Binder variants against the flagellar basal-body rod protein FlgC

The target was bacterial FlgC: MEAERVRMDIASSNLANANSVDPETKQPYRRKVPVFEAILKSDGKVPLDEVRVKEIAYDNSPFREKYDPSNPLADKSGYVKLPNVDPVKEMVDMISAMRTYEANLTAFNTHKNMLTSSLEILRV

The starting minibinder was: SGELEKIVAGSTLEEVEAMVKEVSDRVEKKLKVMENPKEKALLKRVHAILNLVLKYLKAEVESPDADPEIIAQYKKLVGQAMEELIVIINQ

The two are predicted to dock like this:
Amino acid sequence: MEAERVRMDIASSNLANANSVDPETKQPYRRKVPVFEAILKSDGKVPLDEVRVKEIAYDNSPFREKYDPSNPLADKSGYVKLPNVDPVKEMVDMISAMRTYEANLTAFNTHKNMLTSSLEILRV
Amino acid sequence: SGELEKIVAGSTLEEVEAMVKEVSDRVEKKLKVMENPKEKALLKRVHAILNLVLKYLKAEVESPDADPEIIAQYKKLVGQAMEELIVIINQ
Repeated sequence: MEAERVRMDIASSNLANANSVDPETKQPYRRKVPVFEAILKSDGKVPLDEVRVKEIAYDNSPFREKYDPSNPLADKSGYVKLPNVDPVKEMVDMISAMRTYEANLTAFNTHKNMLTSSLEILRV
Repeated sequence: SGELEKIVAGSTLEEVEAMVKEVSDRVEKKLKVMENPKEKALLKRVHAILNLVLKYLKAEVESPDADPEIIAQYKKLVGQAMEELIVIINQ
């Protein structure tokens, strides 16, 4: 559940900044990428379904470019650097992560309700 | 099942904005009565996603170089986000 929440939040942040330029450095926003790692259990096995966010990294792919010679940020050739964010792709990732997170939350609530009902039955 | 996604696909921007407003009004009413903090947070996040996708749809529709395929993809995503909100609201 934590990993999917982080995926959703990062995709949302990337999307919100798909056209943003840092006002101090005048560099375009660089896409963020979550880095996950497996969690080792005490028996030394790595459960395939247990991951955690190790860090939030930057995507090193090239910035996008747009020919806009009248833009104050344009280079000598008239090109402006834009964030390396594809809005459609970020939206797809965001909705995909959202659906997985919702499904996991629903499964958790169902399991919790079953445990509570079982405890009610077992009361003396 | 994707029925709202199909309706949105055939709708104008103004019609889509009206649908989003109606869903948003229902979200606000549901938020007032929700007690589970994780479900409440999820509803708020999905609602924010809907509004963000709608912002991008509007910007593309109003662009002089609007791309019909990009508009169709944004409409699909708006429909998907509204369907997810309705699922959460009805839980």

All structures and effects on binding described here were predicted by computer, not measured at the bench.

1. The first round made the binder edit R45M in helix 3. The arginine had formed a salt bridge with target D9 while lying against the like-charged target R5. Predicted affinity was about the same, so the starting design remained the reference, the best design so far and the base for further edits. Methionine touched target M8 instead, and losing an attraction together with a repulsion may have evened out.

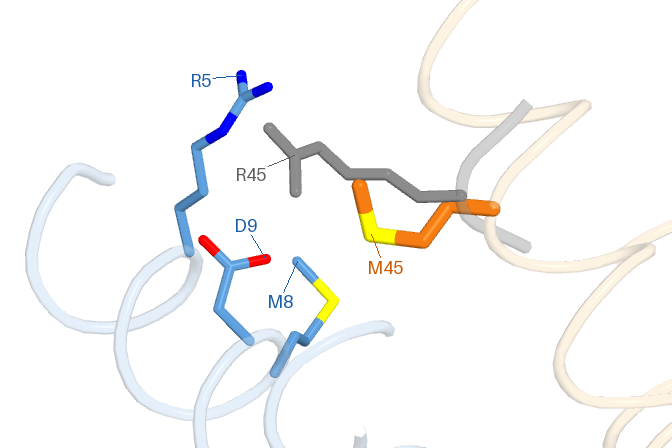
R45M with target R5, M8 and D9, showing the old side chain in gray, the new one in orange and target residues in blue. Only one of the repeated predictions is pictured each time, with dashes for its possible hydrogen bonds; the text goes by what most predictions agree on, which may be fewer bonds.

2. Q73M changed a helix 4 glutamine that only grazed target V88. The variant was predicted to bind worse and was dropped. It could not be placed reliably on the target, so its contacts offered no explanation.

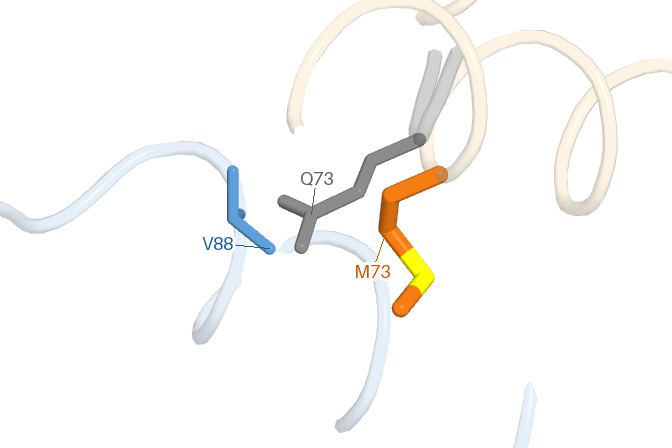
Q73M beside target V88.

3. L77V/I88Y altered helix 4, where binder L77 rested on target M91, V92 and I95, and binder I88 on target E102. Predicted affinity decreased, and the modelled complex was uncertain. Valine may have been too short for the nonpolar patch, or tyrosine too bulky, but the effects were not separated.

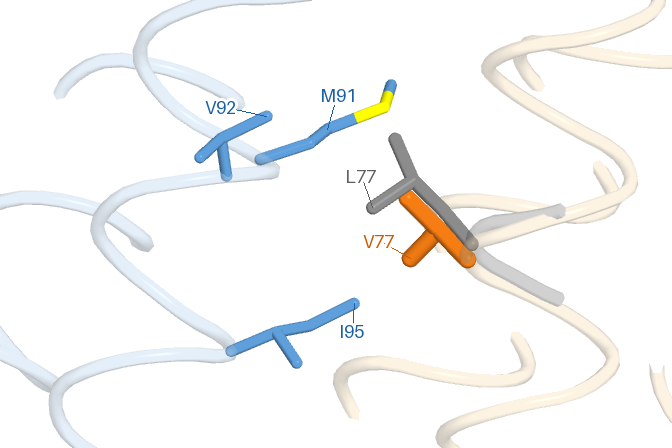
L77V overlaid on the earlier design's pose, with target M91, V92 and I95.

4. K38E/E84L came next. Binder K38 in helix 3 touched target L105. Binder E84 in helix 4 lay against target M98 and salt-bridged to target R99, but also sat near the negative target E102. Predicted affinity increased greatly, and this became the reference. E38 still touched target L105, L84 packed against target M98, R99 and E102, and binder I49 gained contact with target M98. Leucine plausibly removed a repulsion while covering the nonpolar parts of those side chains, though this round alone could not divide the credit.

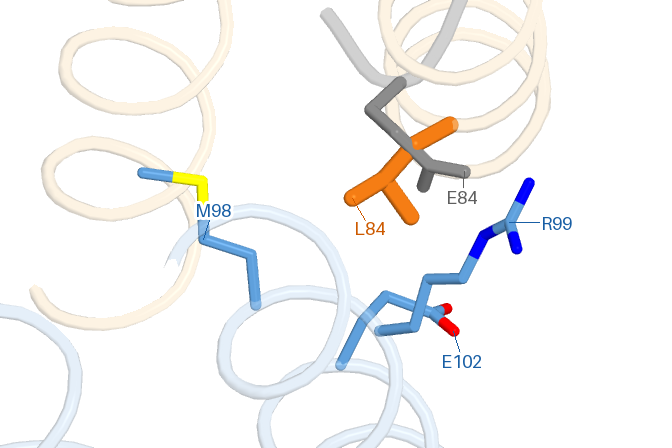
E84L among target M98, R99 and E102.

5. Y74H replaced a helix 4 tyrosine that leaned on target V88 and M91. The edit was expected to hurt. Histidine kept target M91 but lost V88, suggesting that a smaller, more polar ring covered this hydrophobic surface less well.

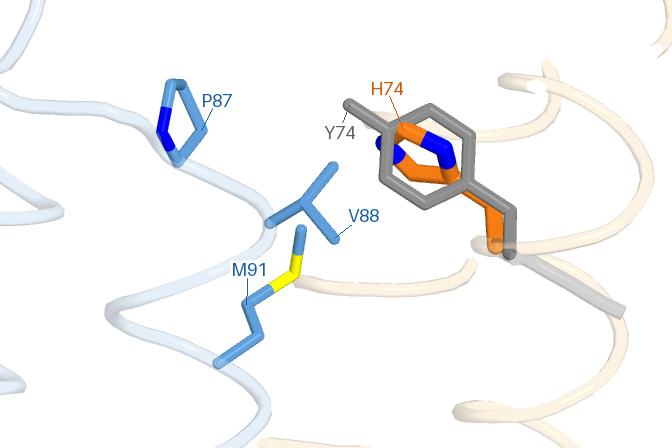
Y74H near target P87, V88 and M91.

6. L52F/L84N changed binder L52 in helix 3, which touched target L15 and M91, and binder L84, which touched target M98, R99 and E102. The pair was predicted to bind far worse, and no dependable bound arrangement emerged. Polar asparagine may have given up leucine's packing, and phenylalanine may have crowded its site.

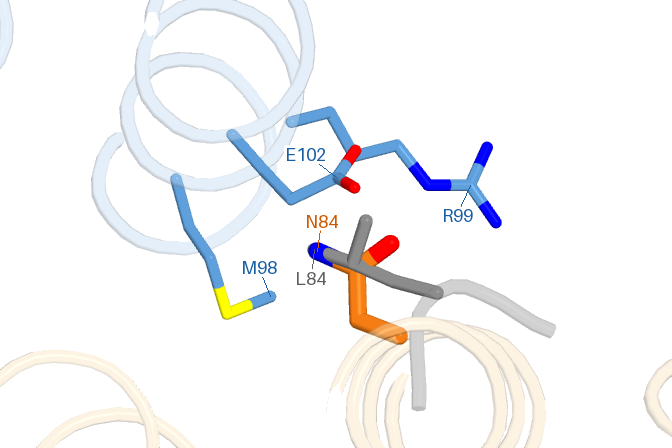
L84N with target M98, R99 and E102.

7. E38K restored the original lysine at a binder position touching target L105. The score was essentially level, and the reference kept E38. Lysine made the same contact, so the sign of the charge seemed unimportant here. This also singled out E84L as the source of the gain in round 4.

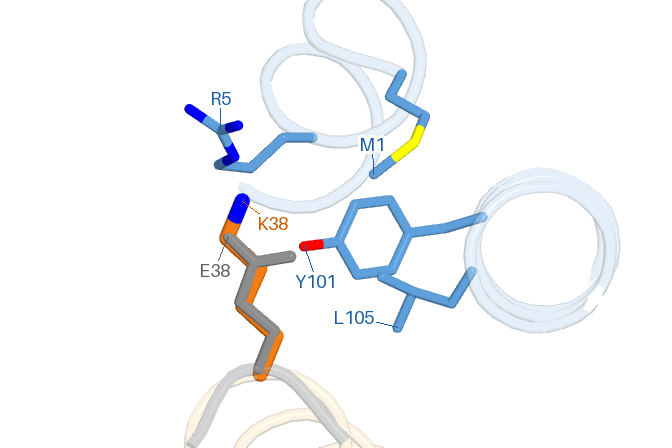
E38K with target M1, R5, Y101 and L105.

8. Q80E/A81L edited neighbours in helix 4: binder Q80 lay against target R99, and binder A81 just brushed target I95. Predicted affinity decreased sharply. E80 formed a salt bridge with target R99 and L81 packed against target I95, but binder L84 lost contact with R99. The new interactions may have disturbed better packing nearby, though neither edit could be blamed individually.

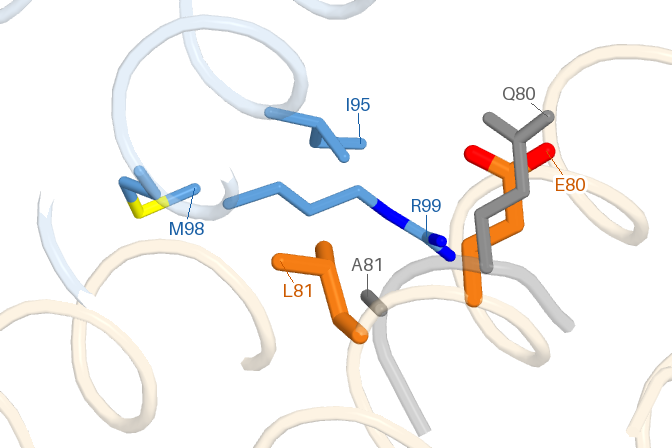
Q80E/A81L beside target I95, M98 and R99.

9. I88E replaced the helix 4 isoleucine resting on target E102. It was predicted to impair binding severely. The glutamate put a negative charge next to that of target E102, making repulsion and lost packing the likely causes. Binder R45 also ended up near the positive target R5.

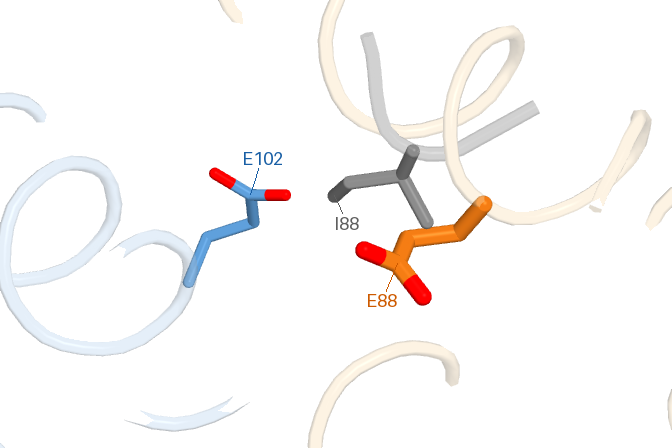
I88E next to target E102.

10. E38R/L52F changed the helix 3 residues that touched target L105 and target L15 and M91, respectively. The variant was far inferior by the score and had no trustworthy placement. Since position 38 had accepted either charge, suspicion fell on L52F, shared with round 6, although it was never tested alone.

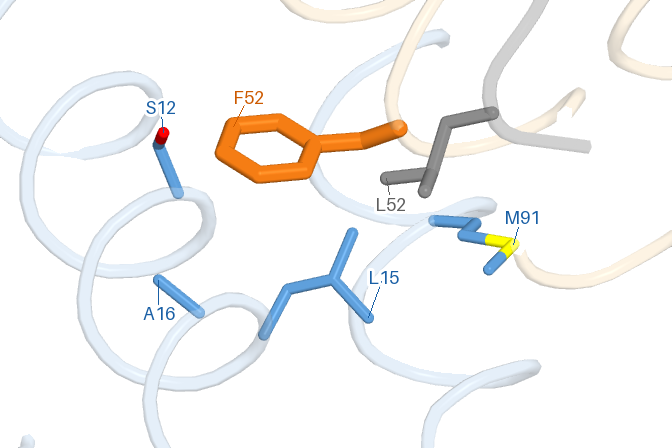
L52F among target S12, L15, A16 and M91.

11. V53L/L84E enlarged a helix 3 valine touching target M91 and reverted the leucine lying across target M98, R99 and E102. The combination was predicted to bind worse. L53 added contact with target M94, while E84 regained its salt bridge to target R99 and its closeness to target E102. Binder E38 lost target L105, and binder I49 lost target M98. Undoing E84L probably caused the drop, leaving the effect of V53L unknown.

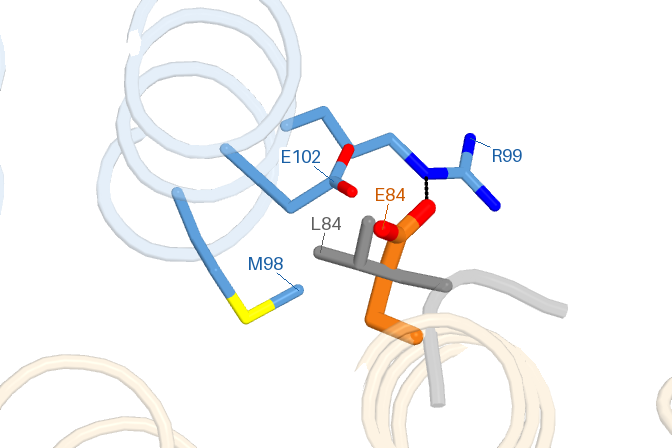
L84E with target M98, R99 and E102.

12. E39Y replaced a helix 3 glutamate that touched target L105 and hydrogen-bonded to target N109. Predicted affinity increased, and the edit joined the reference. Tyrosine kept those interactions and added a hydrogen bond to target T106. Its ring and hydroxyl likely suited this mix of nonpolar and polar neighbours. Elsewhere, binder R45 gained target M8, and binder I88 lost target E102.

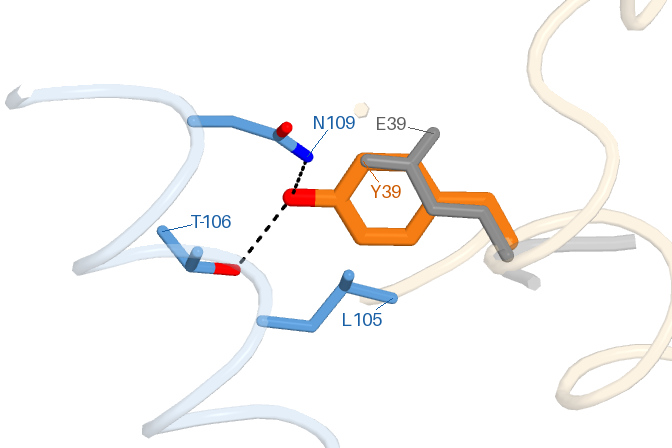
E39Y beside target L105, T106 and N109.

13. V16I/Q73K combined a helix 2 position lacking any lasting target contact with the helix 4 glutamine, which by now rested on target V88. Predicted binding hardly changed, and neither edit was kept. I16 made no stable contact either, and K73 still touched target V88, presumably through its hydrocarbon stem.

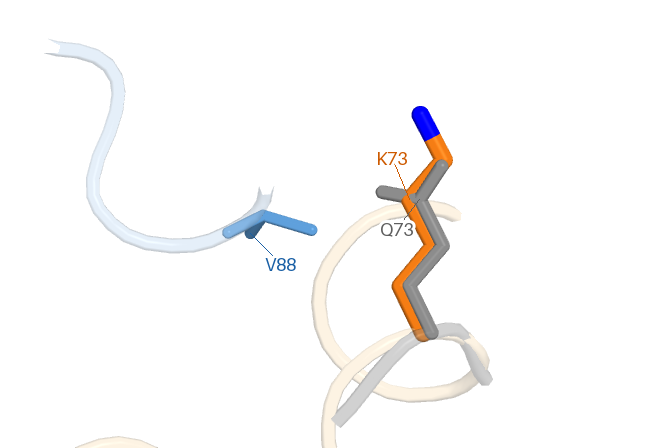
Q73K next to target V88.

14. I49F changed a helix 3 isoleucine packed against target M94 and M98. It was predicted to improve binding and was carried into the reference. Phenylalanine spanned target M91, M94, I95 and M98, probably filling this methionine-rich surface more completely. That apparently outweighed the contacts lost between binder L42, L52 and L77 and target M98, M91 and I95, respectively.

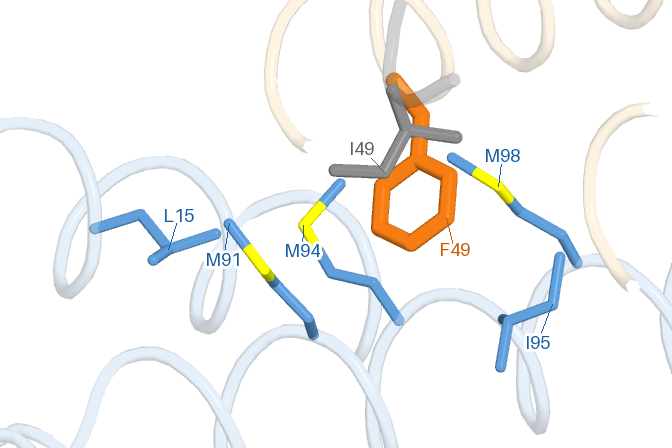
I49F among target L15, M91, M94, I95 and M98.

15. R45F/L84Y introduced aromatic rings in helices 3 and 4. Binder R45 had touched target M8, hydrogen-bonded to its backbone and paired with target D9, while binder L84 covered target M98, R99 and E102. Predicted affinity decreased greatly. F45 packed against target M8, M94 and M98, and Y84 kept leucine's partners while hydrogen-bonding to the target M98 backbone. However, the arginine's polar interactions vanished, binder Y39 lost its bond to target N109, and binder Q80 lost target R99. The added bulk may have strained the fit.

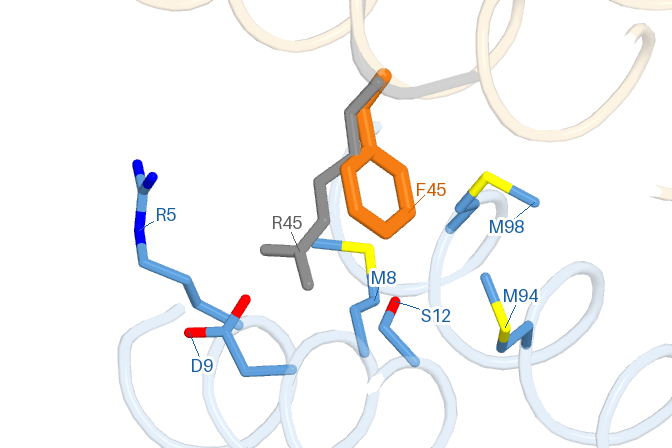
R45F with target M8, D9, M94 and M98.

16. K29R/I70T changed a helix 2 lysine with no persistent target contact and a helix 4 isoleucine touching target V88. The pair was expected neither to help nor to hurt, and the reference stood. R29 remained unengaged, T70 only skimmed target V88, and binder L52 gained target L15. Packing at position 70 appeared dispensable.

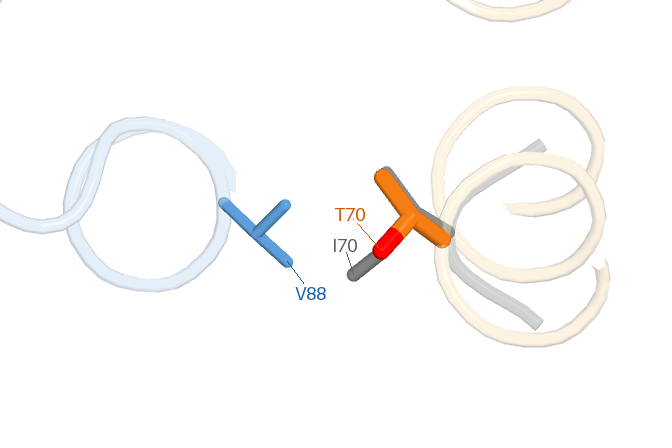
I70T beside target V88.

17. Y74I/L84Y replaced the binder tyrosine on target V88 and M91 and the leucine on target M98, R99 and E102. The variant was predicted to bind much worse. I74 scarcely reached target V88, and Y84 touched only target R99. Binder L52 and Y56 gained contacts with target L15, but binder R45 lost its bond to target M8, and binder Q80 lost target R99. Thinner packing at both edited sites was a likely cause.

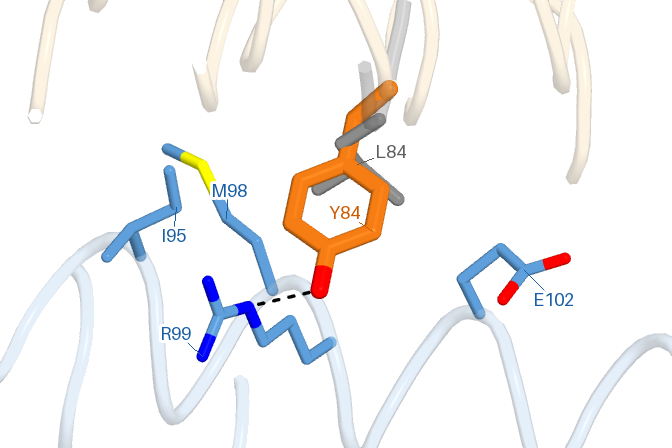
L84Y with target I95, M98, R99 and E102.

18. L84R put a positive charge in place of the same leucine, facing target M98, R99 and E102. It was inferior by the score. Arginine formed a salt bridge with target E102 but sat against the like-charged R99 and lost M98, while binder Y39 and R45 lost hydrogen bonding. This mirrored glutamate: either charge seemed to attract one target neighbour and repel the other.

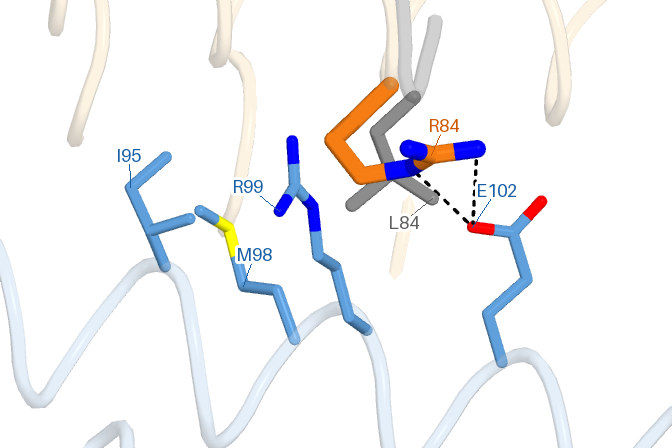
L84R among target I95, M98, R99 and E102.

19. E83Y changed a helix 4 glutamate in marginal contact with target R99. Predicted affinity stayed about level, and the edit was not kept. Tyrosine found no lasting partner, suggesting that this position lay outside the working interface.

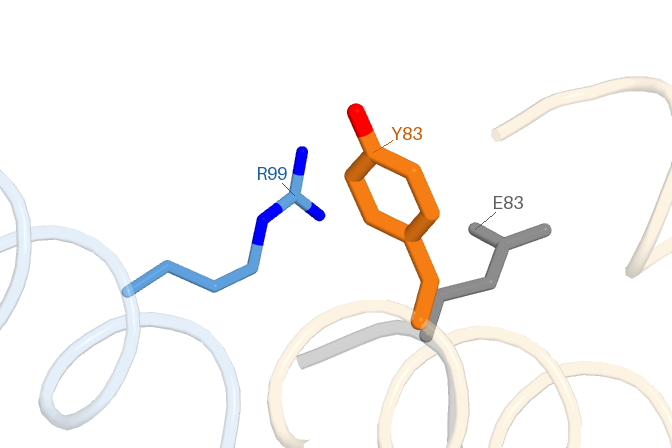
E83Y near target R99.

The best design overall was the reference from round 14, carrying K38E/E39Y/I49F/E84L, and it was predicted to bind far better than the start, with a confidently modelled interface.

Its sequence was: SGELEKIVAGSTLEEVEAMVKEVSDRVEKKLKVMENPEYKALLKRVHAFLNLVLKYLKAEVESPDADPEIIAQYKKLVGQAMELLIVIINQ

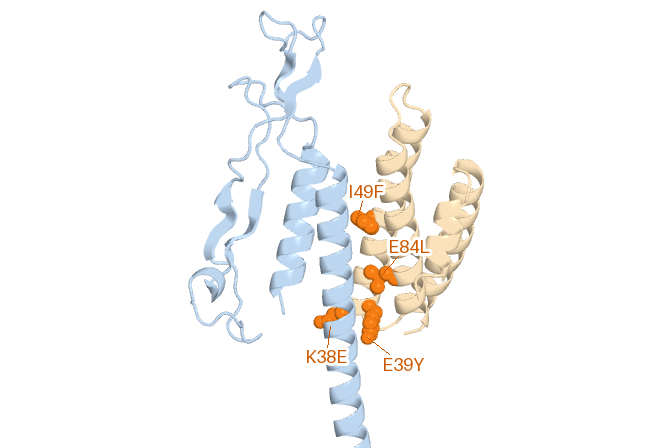
The final complex, with the target in pale blue, the binder in pale orange and side chains that differ from the start as orange spheres.

Against FlgC, the predictions favored a largely hydrophobic face on binder helices 3 and 4, covering target V88, M91, M94, I95 and M98. Leucine at binder position 84 gave the largest gain, lying uncharged beside target R99 and E102. Phenylalanine suited binder position 49, and tyrosine suited both 74, for packing, and 39, for packing and hydrogen bonds. Binder L42, V46, V53, Y56 and L77 supplied further packing but were not varied alone. Binder positions 38, 70 and 83 were tolerant, 45 accepted methionine in the starting design, and 73 accepted lysine, though methionine there had scored worse.

The predictions disfavored either charge at binder position 84, glutamate at 88 and histidine at 74. L52F, L84N, L84Y and Q80E/A81L also looked risky, although they were seen only in combinations. A new salt bridge was not enough to raise predicted affinity when it came with a nearby like charge or a loss of existing packing.